# Side-chain replacements in a minibinder against a WH1 domain

The target was a WH1 domain-containing protein from Eumetazoa.

Target sequence: MLLFCIPSSEVSIAQSRASVMIYDDANKKWIPAGGSSGISRVHIYHHQVNSTYRVVGRKQNDHQVVINCAILKGLKYNQATPTFHQWRDARQVYGLNFGSKEDADVFAQAMLSALEALSQQGSGKG

Starting minibinder: MLDFISKEEILQLAYQVFFEDEEEPLKYVKKLFSKLTKKQKKEILKLFTPKDRKRIEKYLKKVE

The two are predicted to dock like this:
């Protein structure tokens, strides 16, 4: 009998509202992730079995996933303005345009907590 | 936000100084800041973290 790993093994450690943007390097401008403007509900999920983290965001109006990006050790998270934060991975540069400073702060604290946790996984302190 | 600079310009500046090499941010800082007063430059700099602020100031010094 196989015990399947299920999606609910992830726990949300933050939830904020933001417009999700991708940087278009060819045109030197930010464009909406997923092709259309709009507010998304953006989570940081912690995978309890794998001890990994990712950002997942869904449009509030149609629930389309517009961002699904791993948070890797060493990620540089830039709080560019009070309501716009950005980072990049090997494939894309991401931006979150938050509707309030409060939403931005909640997300940033969780991101920094995730990065701190990731930095400690190799230390052997259990 | 500030009325003399668009959000798009601020986001571009943040991207350039944080992620790009010296050539691109130097060009952009020159373009963006040449039209601004010293007071306006300080208002922009207050939006950034201390480390990004220092990176922008480094480029401003090269433009002056």
């Amino acid at each position: 009998m196989l015990l399947f790993c299920i999606p609910s093994s992830e726990v949300s450690i933050a939830q904020s509202r933001a417009s999700v943007m991708i940087y278009d390097d060819a045109n030197k401008k930010w464009i909406p992730a997923g092709g259309s403007s709009g507010i998304s509900r953006v989570h940081i999920y912690h995978h309890q079995v794998n001890s990994t983290y990712r950002v997942v965001g869904r449009k509030q109006n149609d629930h389309q996933v517009v961002i699904n990006c791993a948070i890797l050790k060493g990620l540089k998270y830039n709080q560019a303005t009070p309501t716009f934060h950005q980072w990049r991975d090997a494939r894309q540069v991401y931006g979150l345009n938050f509707g309030s400073k409060e939403d931005a702060d909640v997300f940033a604290q969780a991101m920094l907590s995730a990065l701190e946790a990731l930095s400690q996984q190799g230390s052997g302190k259990g | 936000m500030l009325d003399f600079i668009s959000k798009e310009e601020i986001l571009q500046l943040a991207y350039q100084v944080f992620f790009e090499d010296e050539e691109e941010p130097l060009k952009y800082v020159k373009k963006l800041f040449s039209k601004l007063t010293k007071k306006q430059k300080k208002e922009i700099l207050k939006l950034f973290t201390p480390k990004d602020r220092k990176r922008i100031e480094k480029y401003l010094k090269k433009v002056e």

All structures and binding changes described here were predicted by computation, and none was measured.

## Round 1: A14→V

The binder replacement A14→V was expected to reduce affinity sharply. In helix 1, A14 had only grazed target N78, A80 and Q86, and with valine the binder could not be placed reliably. The branched side chain may have needed more room than the site offered.

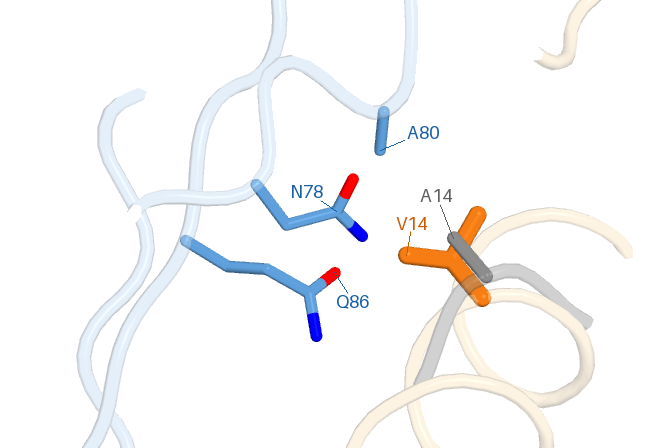
A14→V beside target N78, A80 and Q86, with the old side chain gray, the new one orange and target residues blue. Only one of the repeated predictions is pictured each time, with dashes for its possible hydrogen bonds; a bond that most other predictions lack is treated as absent in the text.

## Round 2: A14→L

Computed binding went far down with A14→L. Leucine likewise gave no dependable bound arrangement. Since it branches farther from the backbone than valine, their shared difficulty was probably added bulk.

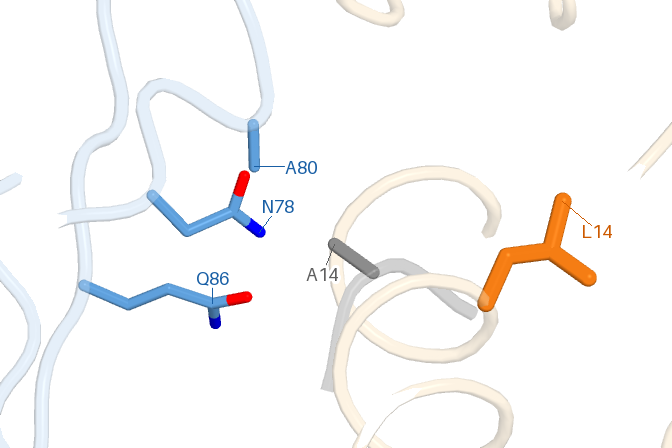
A14→L laid onto the earlier design's pose, near target N78, A80 and Q86.

## Round 3: F48→P

F48→P, in a binder loop, ranked far worse. The phenylalanine had made only glancing contact with target A80, yet its replacement left the binding mode uncertain. So slight a contact did not explain the loss, although proline's constrained backbone might have distorted the loop.

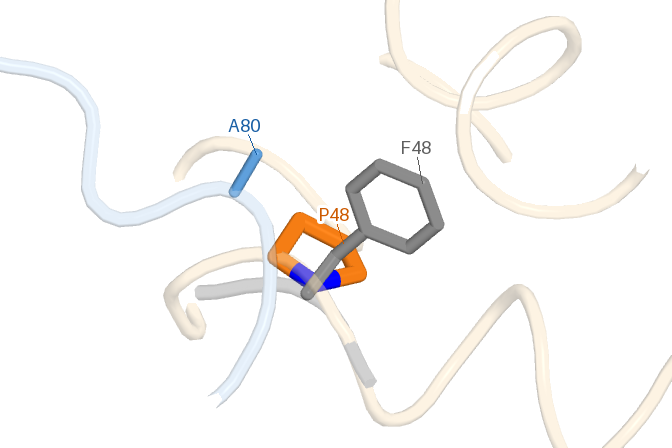
F48→P superimposed on the earlier pose, beside target A80.

## Round 4: F48→G

F48→G was predicted to destabilize the complex severely, and again no reliable geometry emerged. Flexible glycine and rigid proline had fared alike, suggesting that the missing phenyl ring mattered, perhaps as support for the binder's own fold. The starting sequence remained the working design.

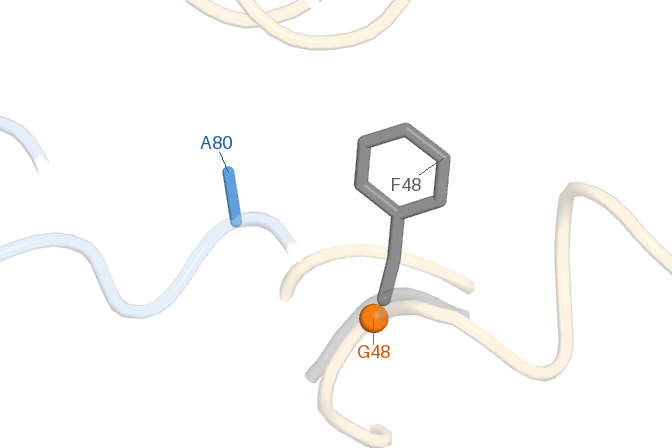
F48→G superimposed on the earlier pose, beside target A80.

## Round 5: F18→W

With F18→W in helix 1, computed binding went up greatly. Phenylalanine had rested against target K76 and N78, whereas tryptophan lay across the strand residues N78, Q86, W87 and R88. Binder A14 also gained packing against target F84 and a backbone hydrogen bond to Q86. The larger indole ring apparently covered this surface more fully and seated the helix better. W18 entered the working design.

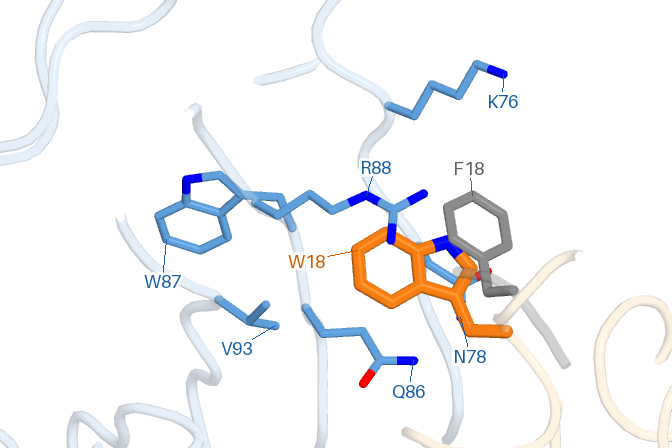
F18→W among target K76, N78, Q86, W87, R88 and V93.

## Round 6: Q12→Y

A large reduction in affinity was expected from Q12→Y in helix 1. Glutamine had both packed against target Y23 and hydrogen-bonded to it. Tyrosine kept the packing and reached target K28 but lost the bond, while binder L11 lost its packing against target W30. The ring may have disturbed the fit of this part of the helix.

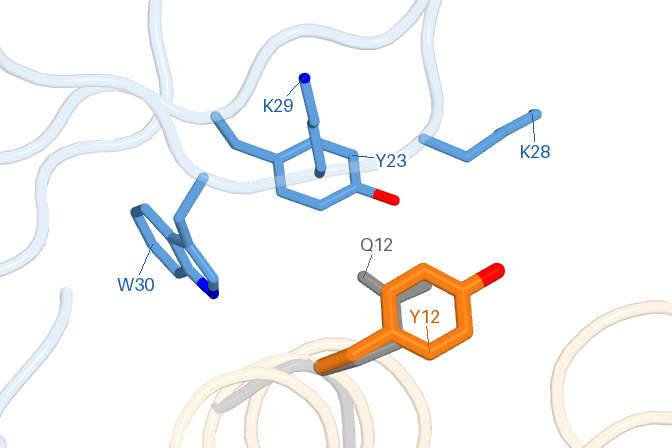
Q12→Y with target Y23, K28, K29 and W30.

## Round 7: W18→L

W18→L ranked far below the working design. Without the indole that had spanned target N78, Q86, W87 and R88, the prediction settled on no trustworthy complex. Hydrophobic character alone seemed insufficient here.

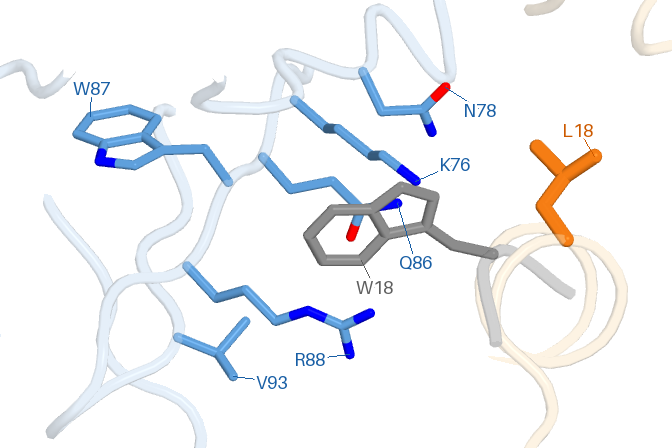
W18→L laid onto the earlier pose, near target N78, Q86, W87 and R88.

## Round 8: A14→R

Strong destabilization was predicted for A14→R. In the working design, alanine sat against target F84 with its backbone hydrogen-bonded to Q86. The arginine variant had no well-defined placement, plausibly because a long, charged side chain could not fit where the helix approached so closely.

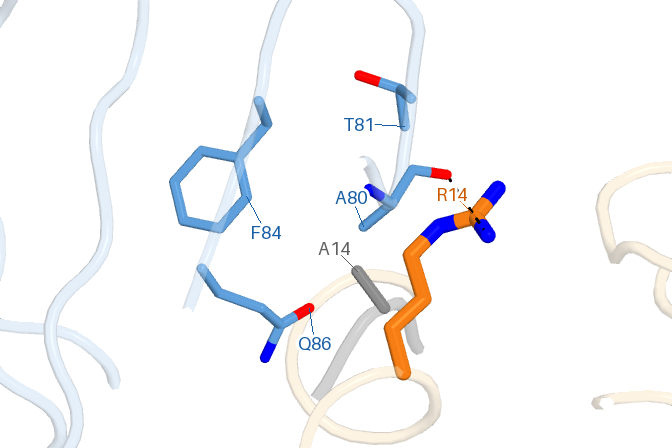
A14→R beside target A80, T81, F84 and Q86.

## Round 9: A14→L

A14→L, now in the presence of W18, sent computed binding steeply down. Alanine's close fit against target F84 and Q86 gave way to an unresolved binding mode. Every larger residue tried here had fared badly, consistent with a tight limit on size.

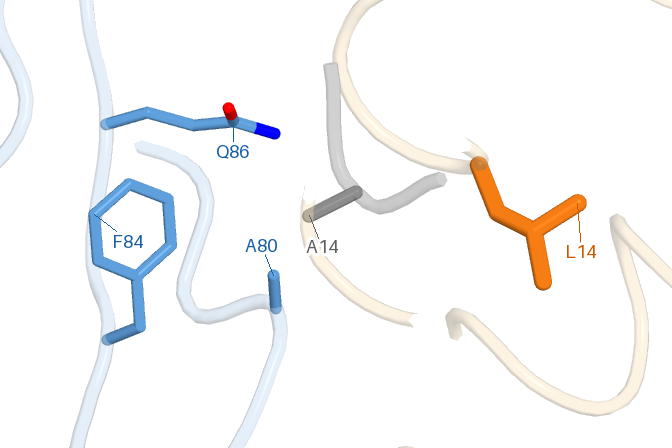
A14→L overlaid on the earlier pose, with target A80, F84 and Q86.

## Round 10: L11→F

Expected affinity was essentially unchanged by L11→F in helix 1. Like leucine, phenylalanine lay against target W30 and F84 and kept the backbone hydrogen bond to W30. It also reached target N97, and binder F48 settled against target A80, but the added contacts brought no evident benefit. L11 was retained.

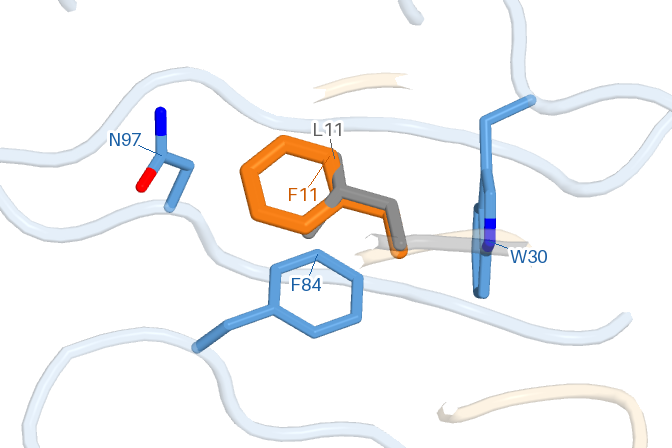
L11→F with target W30, F84 and N97.

## Round 11: W18→S

W18→S was expected to reduce affinity. Serine exchanged the indole's broad packing for hydrogen bonds to target N78 and Q86. A hydroxyl suits these amide side chains, which may explain why the loss was milder than with leucine, although the bonds apparently could not make up for the ring.

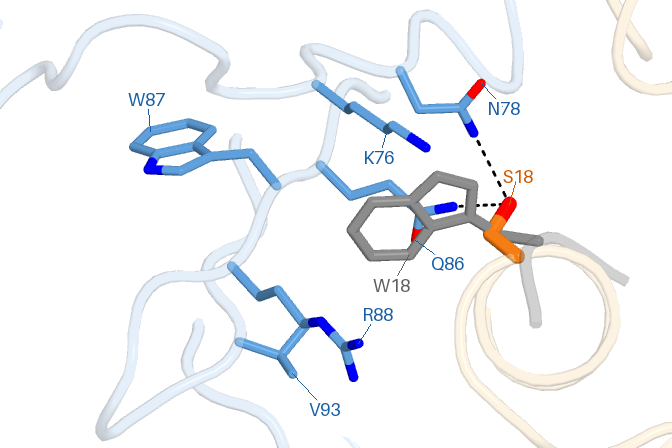
W18→S among target N78, Q86, W87 and R88.

## Round 12: Q12→I

Q12→I ranked about level with the working design. Isoleucine gave up the hydrogen bond and packing with target Y23 and leaned on K29 instead, while binder W18 lost its packing against target Q86. The bond to Y23 therefore appeared dispensable, though Q12 stayed in place.

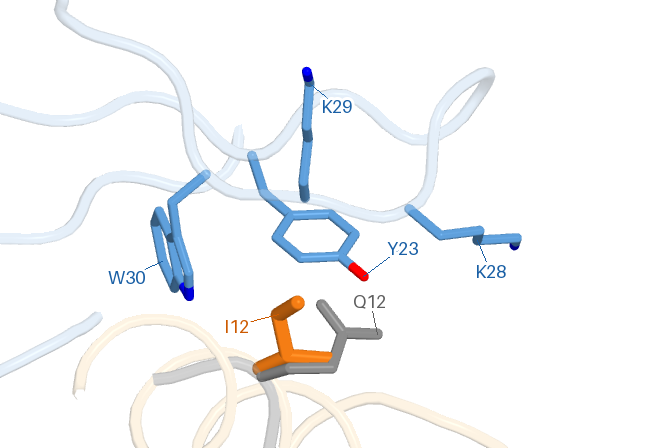
Q12→I near target Y23, K28, K29 and W30.

## Round 13: Q12→N

Computed binding held steady with Q12→N. The shorter amide left target Y23 and hydrogen-bonded to the backbone of target K28, so one polar interaction may have stood in for another. The replacement was not carried forward.

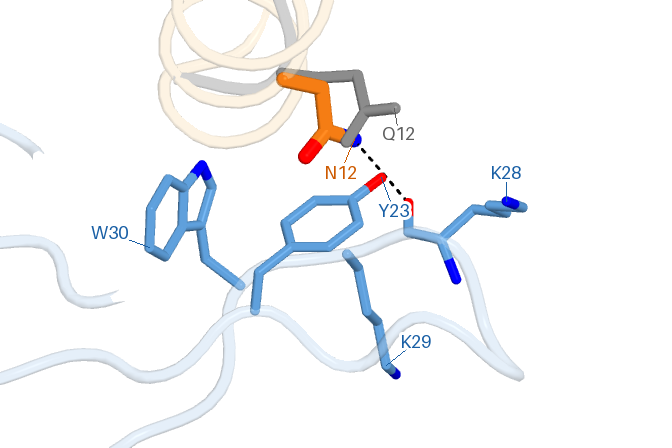
Q12→N near target Y23, K28, K29 and W30.

## Round 14: Y15→N

Y15→N in helix 1 was predicted to destabilize the complex greatly. Tyrosine had nestled against target Y23, W30 and V93. Asparagine still touched the aromatic residues and formed a hydrogen bond to target Q86, but no longer reached V93.

Nearby, binder Q12 shifted from target Y23 to K28, binder A14 lost its backbone bond to Q86, and binder W18 gained contact with target K76. The tyrosine ring probably both filled a hydrophobic site and held its neighbors in register.

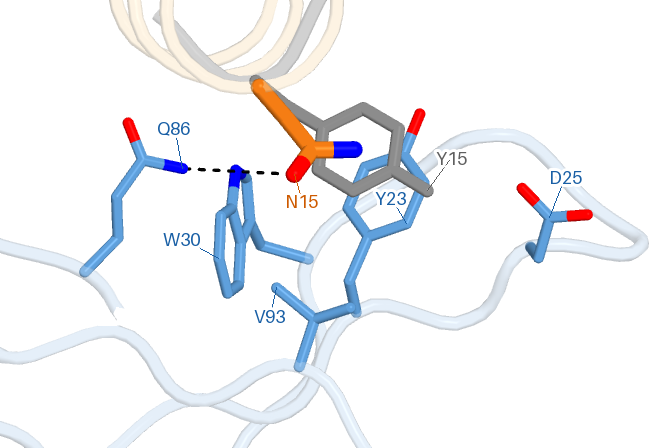
Y15→N among target Y23, D25, W30, Q86 and V93.

## Round 15: Q12→F

The design carrying Q12→F ranked much worse. Like tyrosine, phenylalanine lay against target Y23 and K28 without glutamine's hydrogen bond. Because isoleucine and asparagine had lost that bond harmlessly, aromatic bulk was the likelier cause.

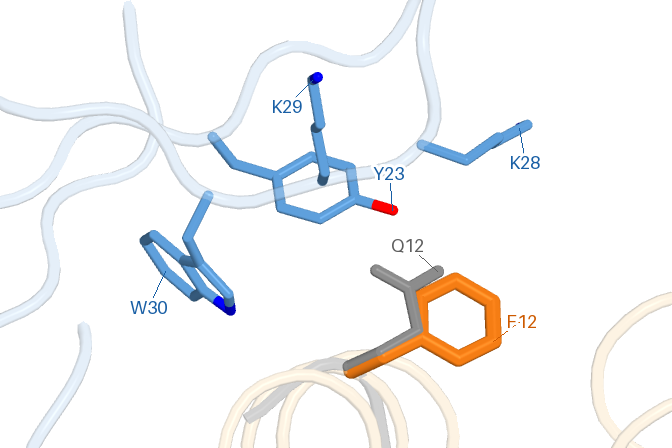
Q12→F with target Y23, K28, K29 and W30.

## Round 16: D52→F

D52→F, in helix 4, was expected to enhance affinity. Aspartate had hydrogen-bonded to target N78 and touched A80, and phenylalanine packed against both. Binder W18 gained contact with target K76 and binder T49 with target P82, while binder A14 lost its packing against F84. Covering this patch with a ring may have cost less than stripping water from a carboxylate. F52 joined W18 in the working design.

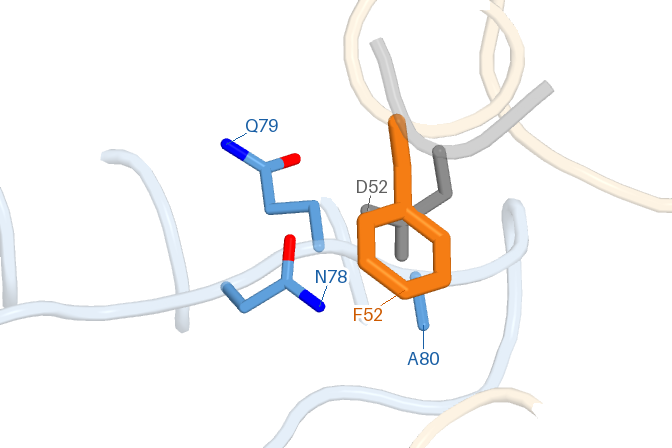
D52→F beside target N78, Q79 and A80.

## Round 17: W18→L

Computed binding went down when W18→L was made alongside F52. Leucine kept contact with target N78 and Q86 but fell short of K76. New packing of binder A14 on target F84 and binder F48 on target A80 did not compensate. The loss was smaller than in round 7, perhaps because F52 helped hold the binder in place.

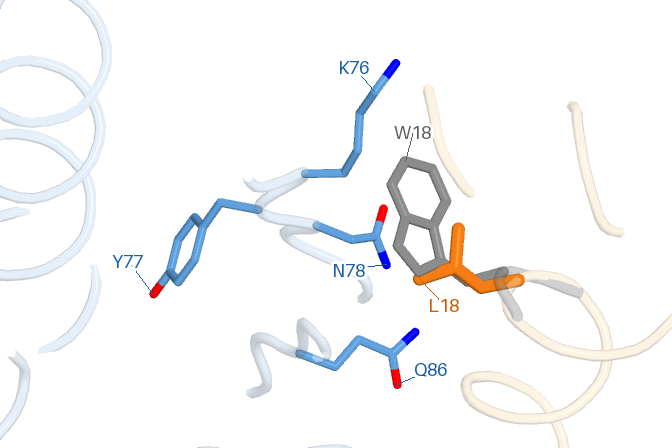
W18→L with target K76, Y77, N78 and Q86.

## Round 18: F48→L

F48→L was predicted to destabilize the complex. Phenylalanine had rested on target T81, whereas leucine only brushed A80 and T81. Together with the proline and glycine results, this suggested that the loop needed the full ring, for target contact or for its own shape. F48 was kept.

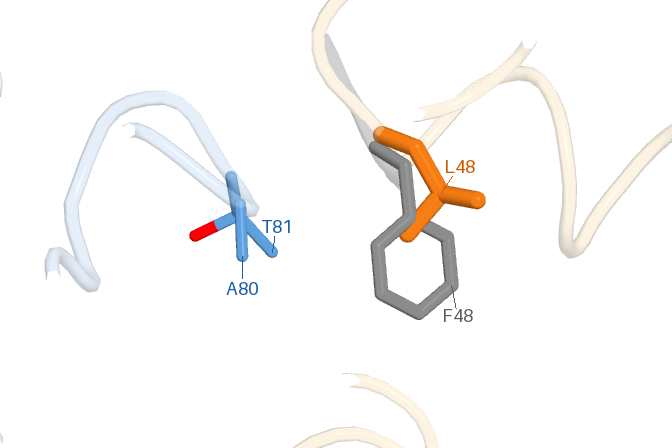
F48→L beside target A80 and T81.

## The final design and what the predictions favor

The best design carried F18→W/D52→F and ranked far better than the start, with a confidently predicted interface.

Final sequence: MLDFISKEEILQLAYQVWFEDEEEPLKYVKKLFSKLTKKQKKEILKLFTPKFRKRIEKYLKKVE

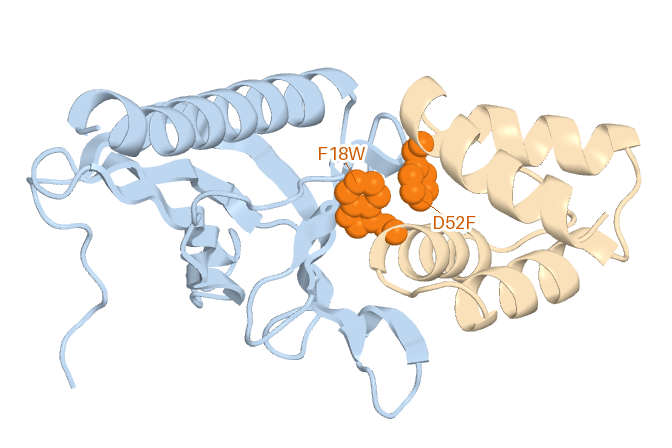
The whole final complex, with the target pale blue, the binder pale orange and side chains that differ from the start as orange spheres.

The predictions favored an aromatic face on binder helix 1, with Y15 against target Y23, W30 and V93, and W18 across K76, N78 and Q86. Binder F19 covered target Q86, W87, R88 and V93, although it was never varied. Position 14 did best as a small alanine, its backbone bonded to target Q86. Position 11 accepted leucine or phenylalanine, and position 12 accepted glutamine, asparagine or isoleucine.

Beyond that helix, phenylalanine was preferred at binder positions 48 and 52, against target T81 and against N78 and A80, respectively. Between them, the unvaried binder T49 hydrogen-bonded to the target backbone at Q79 and A80.

The predictions argued against enlarging position 14, placing phenylalanine or tyrosine at 12, or giving up the aromatic rings at 15, 18 and 48, even where a smaller residue offered new hydrogen bonds.